# Mutational analysis of a minibinder against a P-loop ATPase

The binder covers a surface of a P-loop ATPase formed mainly by helices and loops, where hydrophobic side chains lie among charged and polar ones. Structures and binding changes alike come from a computational model, not from measurement.

Target sequence, which may be one domain of the protein: MKTITIFSGKGGTGKTTVAASLAVLVSKTKKIVVADCDVDAPNLGLSLGLKERDYLSSIKIRVSEKAVLIKDKCTGCRKCLNVCSFNAVNWDKKKNIPIFDNLLCEGCGTCQIVCPENAIKLKKIENATISVGKAYGFGIVSGQLKMGESGSGRIVMEVKRKAREIARKENAELILVDSAAGIGCPVIASVNGSDYVIAVTEPTPSALSDLKRSLRIVEHFNIACGIVINKHDLNKEFSNKIKRFANKNKIPILGKIPYNKEFVKALVNLKPVVVYNKKFESLFFEILSNLKK

Starting sequence of the 89-residue minibinder: MSINLGDFKSENFEENVDQIKEQLKTWSDERLKEYIKVVVKEGKKVRDLYQAQSEDSDGKRLYIIFVIREALREVLEERGNEELLKLLN

A model of the two together, with the target as the first chain:
């Protein structure tokens, strides 16, 4: 069983649209499971046309911890004040106790360790939902972060763990992971443990810059990768710059997807583009053929 | 390590890189060389612990390592120091 992660260095590249169509086409010949790891704004299920009835289970999970003061134990020594790397610890001068900013606290536990009175504990908070559904004959696992919470690599790890569990039970040959865009803990978690990464990009200066940065993360994990240039015909000069970058670094170009309004229409109709209009199948079959090299 | 990680107030990777880059710009190549050695060693350790799902289960330390490495790369590229860029590799 192999894991392929689809990611992009920036938002707006059409990554999820590519992921949805690839999933449908691969599923015609292989047993697969799909993981929607864009946990701040999970759209893969919608792109696949999932309805409430298509979800087999939904559970709430606790993937974050926050520092909480045990007020009776605090002596006001201030040792916790300057140890936080996220600047989440402020001081209530009137009560002479720490104040933990829940938006900034990342649950690292440093303040707990340095407290001589053991007056600080880490409380698990319920901040995410993991859902399992089915579309086009394959399972899809999605994570949703509670509104207002920061993205978390832990949520992605739990989504991927659930996808591996389902894949083992169903004897799936492949897990497709749809990553968040950009660079952050969710992307690091999505890329980690992948056998291959498909980097979706577009022909703009900012997209090339972000692609270069994000691929260094993939290289740090020693994972093989290939590039898909979406909307490649909107700027041939920059598409050629991307091709030259890829060739110089011996990174294959898996395919080029033209700009086409049918992609937006398919999304509005809650269908993968290869389902909405079968003429696009050959485009995505080419990408899959180049993965096999 | 004398880098002030400060306020990663933004979730924006590029802004966090720029914050660290401004600190590194004033360092000599010799100081950067010693810092790169620490960052590479610490980066391998943090990656291995992350992959073992042990102490850094959400990847925050590894994210910080990537911010620092990109800031180092940008400073070294601006200085044209190919030797130190290879060391950062």
């Amino acid at each position: 069983m192999k894991t392929i992660t689809i990611f992009s260095g920036k938002g707006g590249t059409g990554k999820t649209t590519v992921a949805a169509s690839l999933a449908v086409l691969v599923s015609k010949t292989k047993k697969i499971v799909v993981a929607d790891c864009d946990v701040d704004a999970p759209n893969l299920g919608l792109s696949l046309g999932l309805k409430e009835r298509d979800y087999l289970s939904s559970i709430k999970i606790r993937v974050s911890e926050k520092a909480v003061l045990i007020k009776d134990k605090c002596t006001g020594c201030r040792k916790c004040l300057n140890v936080c790397s996220f600047n989440a610890v402020n001081w209530d001068k009137k009560k002479n106790i720490p104040i933990f900013d829940n938006l900034l606290c990342e649950g690292c536990g440093t303040c707990q360790i340095v407290c001589p009175e053991n007056a600080i504990k880490l409380k698990k908070i319920e901040n995410a939902t993991i859902s399992v559904g089915k579309a086009y004959g394959f399972g899809i696992v999605s994570g949703q972060l509670k509104m207002g919470e920061s993205g978390s690599g832990r949520i992605v790890m739990e989504v991927k763990r659930k996808a591996r569990e389902i894949a083992r039970k169903e004897n799936a040959e492949l897990i497709l992971v749809d990553s968040a865009a950009g660079i952050g803990c969710p992307v690091i978690a999505s890329v980690n443990g992948s056998d291959y990464v498909i980097a979706v990009t577009e022909p703009t200066p900012s997209a090339l810059s972000d692609l270069k940065r994000s691929l260094r993360i993939v290289e740090h994990f020693n994972i093989a990768c290939g590039i898909v240039i979406n909307k490649h015909d909107l700027n041939k000069e920059f598409s050629n710059k991307i091709k030259r970058f890829a060739n110089k670094n011996k990174i294959p170009i898996l395919g080029k997807i033209p700009y086409n309004k049918e992609f937006v229409k398919a999304l509005v109709n809650l269908k993968p583009v290869v389902v909405y209009n079968k003429k696009f199948e050959s485009l995505f079959f080419e990408i899959l053929s180049n993965l096999k090299k | 390590m004398s880098i002030n990680l400060g306020d990663f107030k933004s979730e924006n990777f590029e802004e966090n890189v720029d914050q660290i880059k401004e600190q590194l710009k004033t360092w000599s190549d010799e100081r950067l060389k010693e810092y790169i050695k620490v960052v590479v060693k610490e980066g391998k350790k943090v990656r291995d612990l992350y992959q073992a799902q042990s102490e850094d289960s959400d990847g925050k330390r590894l994210y910080i390592i990537f911010v620092i490495r990109e800031a180092l790369r940008e400073v070294l590229e601006e200085r044209g120091n190919e030797e130190l860029l290879k060391l950062l590799n």

The hydrophobic part of this surface includes target Ile183, Ile188, Ile217 and Phe221, and the charged part includes Glu106, Arg154, Asp210, Arg213 and Arg216. The binder meets it with three helices and nearby loops. Each candidate carries one binder mutation made on the running best, initially the starting design.

## 1. Candidate F66K

The F66K variant shows far poorer predicted binding. Binder Phe66, in helix 3, rests against target Ile188, Ile217 and His220. With lysine there, the binder cannot be placed reliably, so its new contacts are unknown. A charge probably suits this largely hydrophobic patch poorly. Phe66 is retained.

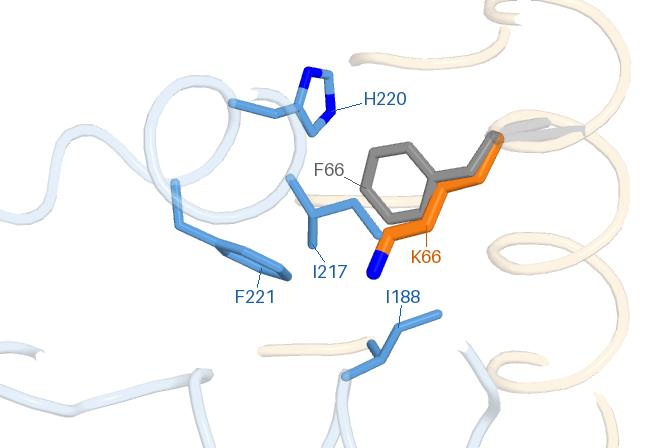
F66K laid onto the earlier design's pose, with the old side chain gray, the new one orange, and target Ile188, Ile217, His220 and Phe221 blue. Dashes in these pictures mark polar contacts in a single prediction; the description keeps to bonds found in a majority of the models.

## 2. Candidate G59Q

The G59Q variant's engagement with the target is predicted to remain about steady. Binder Gly59, in helix 3, only grazes target Cys185 and Ile188, whereas glutamine packs against them and reaches Gly153. Binder Gln51 also exchanges its hydrogen bond to target Asn192 for one to the Phe221 backbone. The cost of confining a long polar side chain may offset the added packing. The mutation is not kept.

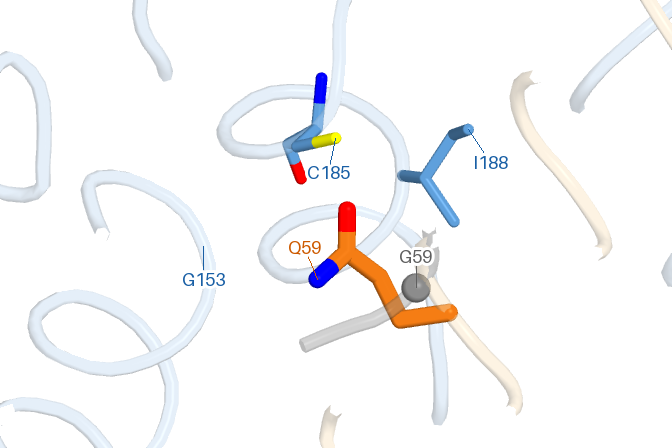
G59Q with target Gly153, Cys185 and Ile188.

## 3. Candidate G59T

Predicted affinity for the G59T variant goes up. Threonine turns glycine's marginal contact with target Cys185 and Ile188 into packing. Elsewhere, binder Ser54 gains a hydrogen bond to target Asn192, and binder Asp56 gains one to the backbone of target Arg154.

Binder Gln51 switches partners just as it does with G59Q, so that switch alone is unlikely to explain the gain. A compact side chain may fill the space while letting its neighbors settle against the target. G59T is carried forward.

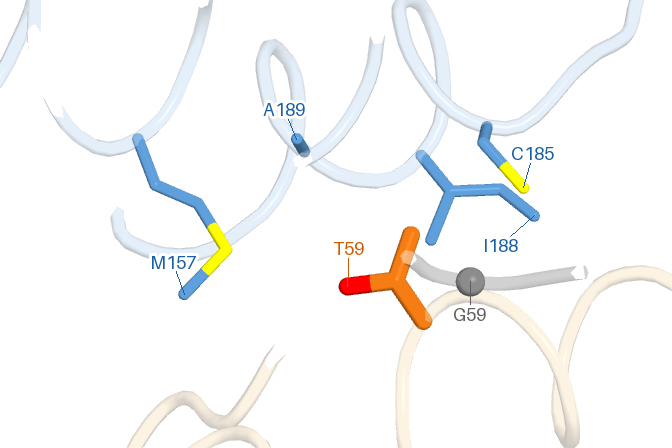
G59T with target Met157, Cys185, Ile188 and Ala189.

## 4. Candidate Q51Y

For Q51Y, the computed binding is greatly weakened relative to the running best. Binder Gln51, in helix 2, lies against target Phe221 and hydrogen-bonds to its backbone. Tyrosine does neither and only brushes target Asn192. Its rigid ring apparently cannot stand in for a flexible amide that reaches the target's main chain. Gln51 stays.

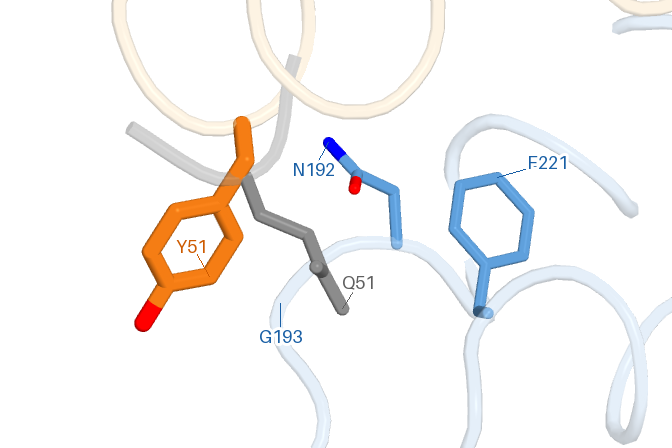
Q51Y with target Asn192, Gly193 and Phe221.

## 5. Candidate E14N

If E14N is tested, it is expected to come out ahead of the running best. Binder Glu14, in helix 1, forms a salt bridge with target Arg213 but also sits near the negative charge of target Asp210. Asparagine hydrogen-bonds to both residues. In addition, binder Tyr50 gains packing against target Met157, and binder Phe66 against target Phe221.

A neutral amide can both donate and accept hydrogen bonds, which suits adjacent opposite charges. Relief of repulsion probably helps outweigh the lost salt bridge. E14N joins G59T in the running best.

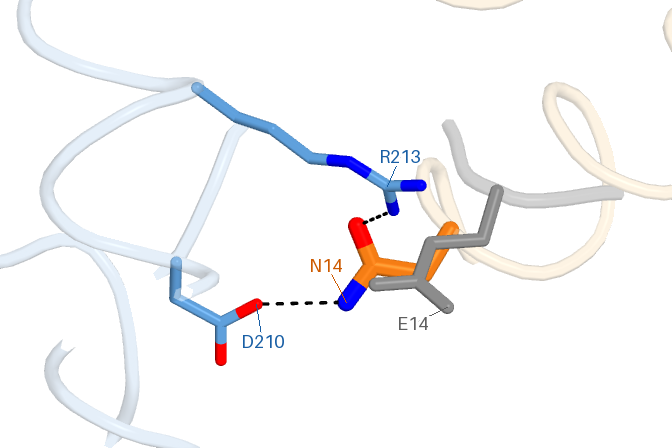
E14N with target Asp210 and Arg213.

## 6. Candidate K60Q

K60Q impairs modelled binding to the target. In the running best, binder Lys60 of helix 3 hydrogen-bonds to the backbone of target Glu106 and lies along Gly107 and Cys108. Glutamine gives up this loop, retaining only a faint contact with target Cys185, and the binder shifts position. Lysine's reach and positive charge may help hold the helix beside the acidic loop, and it is retained.

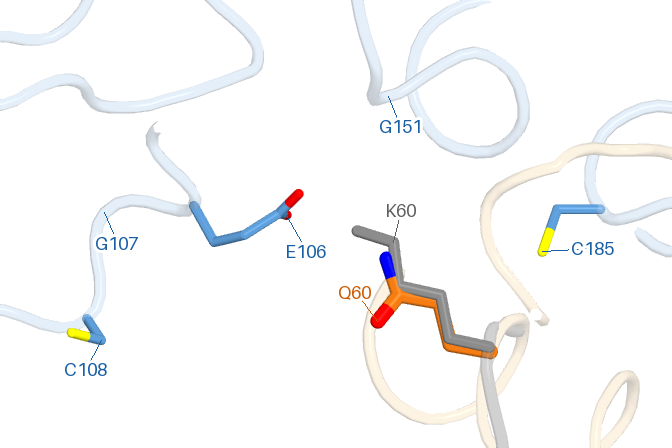
K60Q with target Glu106, Gly107, Cys108, Gly151 and Cys185.

## 7. Candidate D56E

The D56E variant shows poorer binding in the prediction. Binder Asp56, in helix 3, packs against target Arg154 and hydrogen-bonds to its backbone. Glutamate preserves these interactions and adds packing with target Gly153, while binder Phe13 gains contact with target Arg213. The contacts do not explain the decline, although the longer side chain may be harder to accommodate. The mutation is dropped.

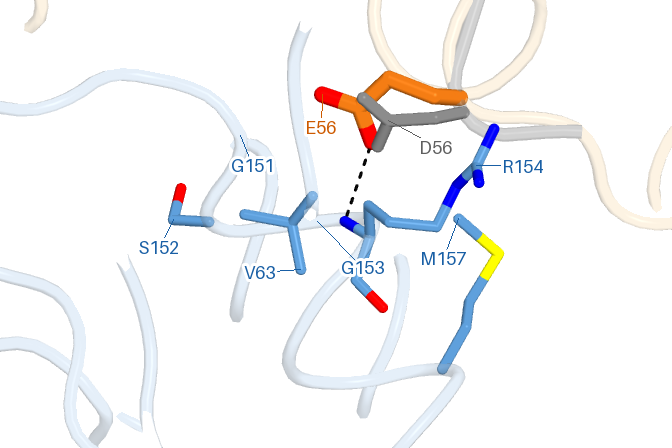
D56E with nearby target residues, including Gly153, Arg154 and Met157.

## 8. Candidate F66L

The F66L variant's engagement with the target is predicted to fade sharply. Leucine still touches target Ile188 and His220, but not Ile217 or Phe221, which binder Phe66 also covers. In helix 2, binder Gly43 and Gln51 lose their hydrogen bonds to target His220 and Phe221, respectively, and binder Tyr50 leaves target Met157.

Around target Arg213, binder Phe13 gains packing and Asp18 a salt bridge, while binder Lys21 brings a like charge close. Together with F66K, the result suggests that this site needs the breadth of the ring as well as its hydrophobicity. Phe66 stays.

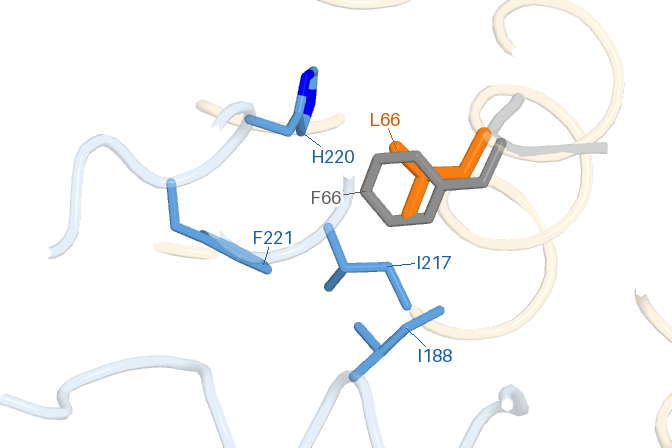
F66L with target Ile188, Ile217, His220 and Phe221.

## 9. Candidate Y63I

Predicted affinity for the Y63I variant goes down steeply. Binder Tyr63, in helix 3, covers target Gly184, Cys185 and Ile188, and isoleucine touches the same residues. The hydrogen bond from binder Ser54 to target Asn192 is lost, but the contacts otherwise say little about so large a drop. A flat ring may fit over this glycine-containing stretch better than a branched side chain. Tyr63 is kept.

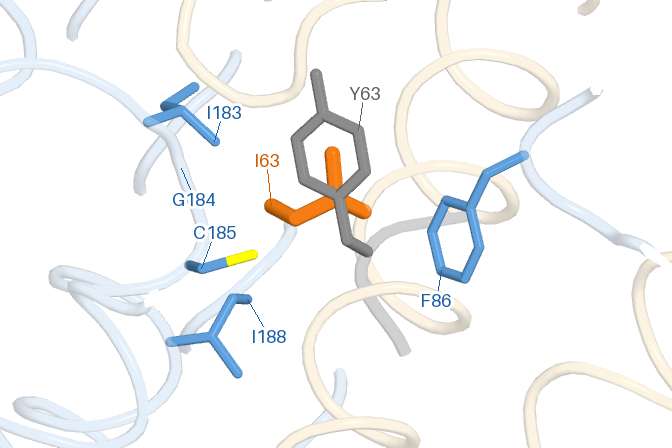
Y63I with target Phe86, Ile183, Gly184, Cys185 and Ile188.

## 10. Candidate S54Q

For S54Q, the prediction is much weaker binding than the running best. Binder Ser54, in the loop between helices 2 and 3, hydrogen-bonds to target Asn192, whereas glutamine merely skims Asn192 and Met157. Binder Tyr50 also loses its packing with target Ile188, and target Phe221 loses its hydrogen bond from binder Gln51 and its packing with binder Phe66. The larger side chain seems to disturb the surrounding interface. Ser54 remains.

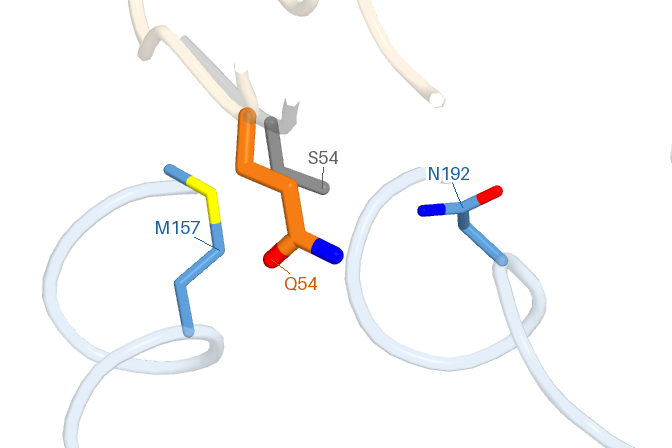
S54Q with target Met157 and Asn192.

## 11. Candidate D56Y

If D56Y is tested, it is expected to finish far behind the running best. Tyrosine packs against target Gly153 and Arg154 but lacks the hydrogen bond that binder Asp56 makes to the Arg154 backbone. Binder Tyr50 loses contact with target Met157, and binder Lys60 loses its hydrogen bond to target Glu106. Aromatic bulk appears to be a poor substitute for a short polar anchor. The mutation is not adopted.

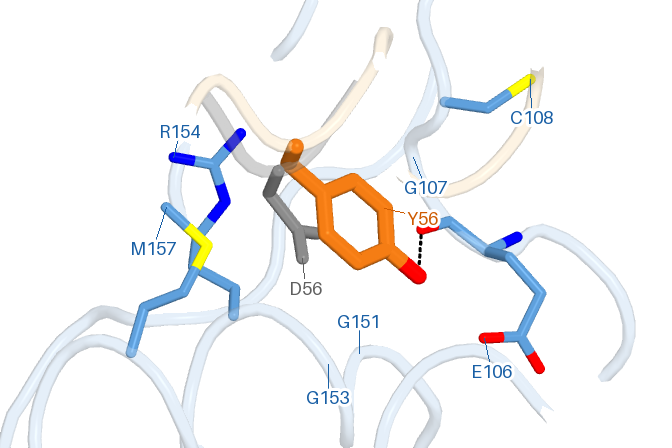
D56Y with nearby target residues, including Glu106, Gly153, Arg154 and Met157.

## 12. Candidate D18Q

D18Q does not appreciably move predicted binding to the target. Neither binder Asp18, in helix 1, nor the glutamine replacing it makes a lasting target contact, which probably explains why removing the charge matters little. The running best is unchanged.

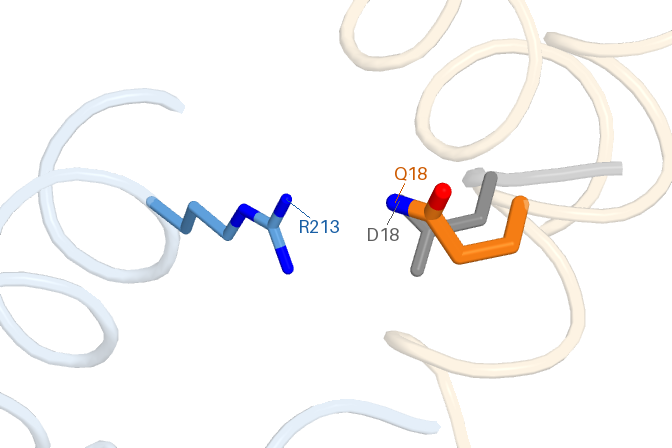
D18Q with target Arg213.

## 13. Candidate R69L

The R69L variant shows essentially unchanged binding in the model. Binder Arg69, in helix 3, has no consistent target partner, and leucine only just reaches target His220. Binder Phe13 gains packing and binder Asp18 a salt bridge with target Arg213, while the backbone of binder Gly43 loses its hydrogen bond to target His220. These changes may cancel or simply be minor. Arg69 is retained.

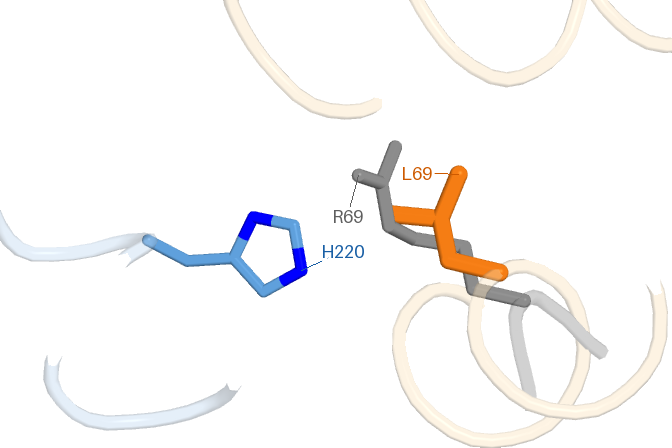
R69L with target His220.

## 14. Candidate E70F

The E70F variant's engagement with the target is expected to fall off sharply. Binder Glu70, in helix 3, lies against target Arg213 and Arg216 and forms a salt bridge with the latter. The phenylalanine variant yields no dependable placement, so its contacts cannot be described. These arginines probably favor an acidic partner over a bulky, uncharged ring. Glu70 stays.

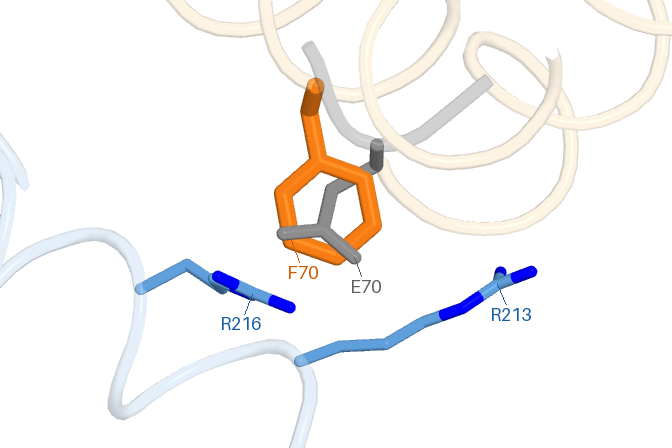
E70F with target Arg213 and Arg216.

## 15. Candidate D56L

Predicted affinity for the D56L variant drops by a wide margin. Leucine keeps aspartate's packing against target Arg154, but its side chain cannot hydrogen-bond to the backbone there. Binder Tyr50 also loses contact with target Met157 and Ile188. Since glutamate keeps the hydrogen bond and costs less than tyrosine or leucine, both polarity and length appear to matter. Asp56 is kept.

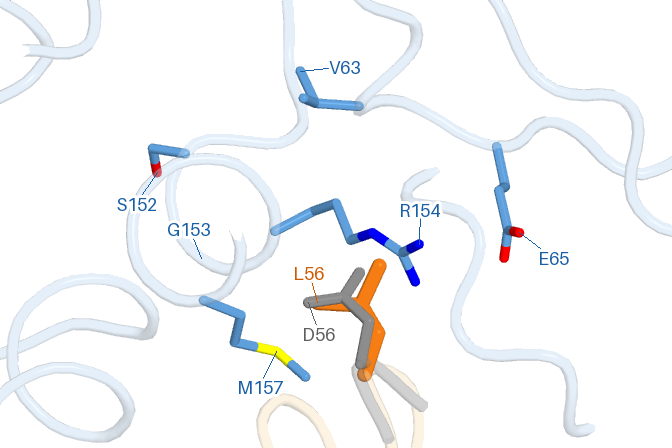
D56L with nearby target residues, including Ser152, Gly153, Arg154 and Met157.

## 16. Candidate F8W

For F8W, computed binding is about level with the running best. Binder Phe8, in the loop before helix 1, rests against target Ser85, and their backbones share a hydrogen bond. Tryptophan makes no persistent target contact, which suggests that this loop interaction contributes little. The mutation is not carried forward.

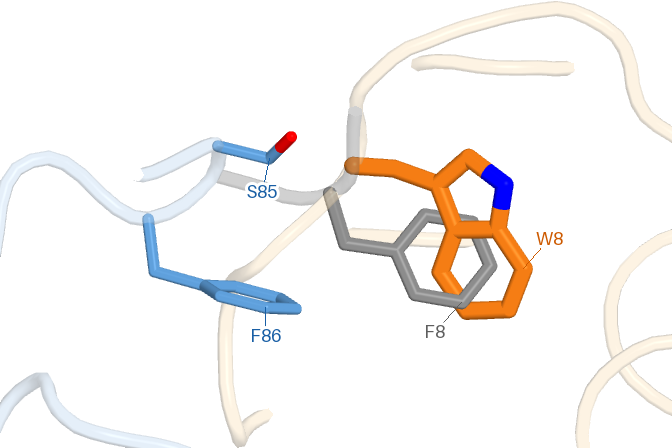
F8W with target Ser85 and Phe86.

## Resulting design and interface preferences

The overall best design carries G59T and E14N. It is predicted to bind better than the starting design, and its interface is modelled with confidence.

Final sequence: MSINLGDFKSENFNENVDQIKEQLKTWSDERLKEYIKVVVKEGKKVRDLYQAQSEDSDTKRLYIIFVIREALREVLEERGNEELLKLLN

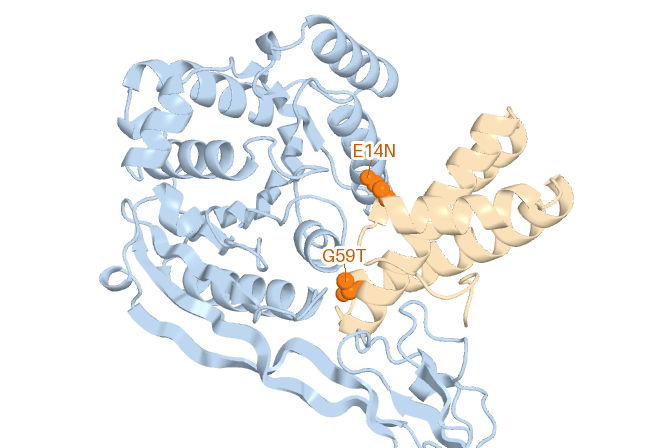
The whole final complex, with the target pale blue, the binder pale orange, and the side chains introduced by E14N and G59T as orange spheres.

The predictions favor an interface built on binder helix 3. Aromatic Tyr63 and Phe66 cover the surface around target Ile188, and compact Thr59 fits against target Cys185 and Ile188. Polar anchors surround this center: short, acidic Asp56 at target Arg154, long, basic Lys60 at the target's Glu106 loop, and acidic Glu70 at target Arg216. Outside that helix, they favor the amide of Gln51 at the target's Phe221 backbone, the small hydroxyl side chain of Ser54 at target Asn192, and neutral Asn14 where target Asp210 and Arg213 meet. The mutations tried at binder positions 8, 18 and 69 make little predicted difference.

The predictions disfavor replacing the central rings with aliphatic or charged side chains, enlarging binder residues 51, 54 or 56, exchanging Lys60 or Glu70 for the neutral residues tried, and placing an acid beside target Asp210.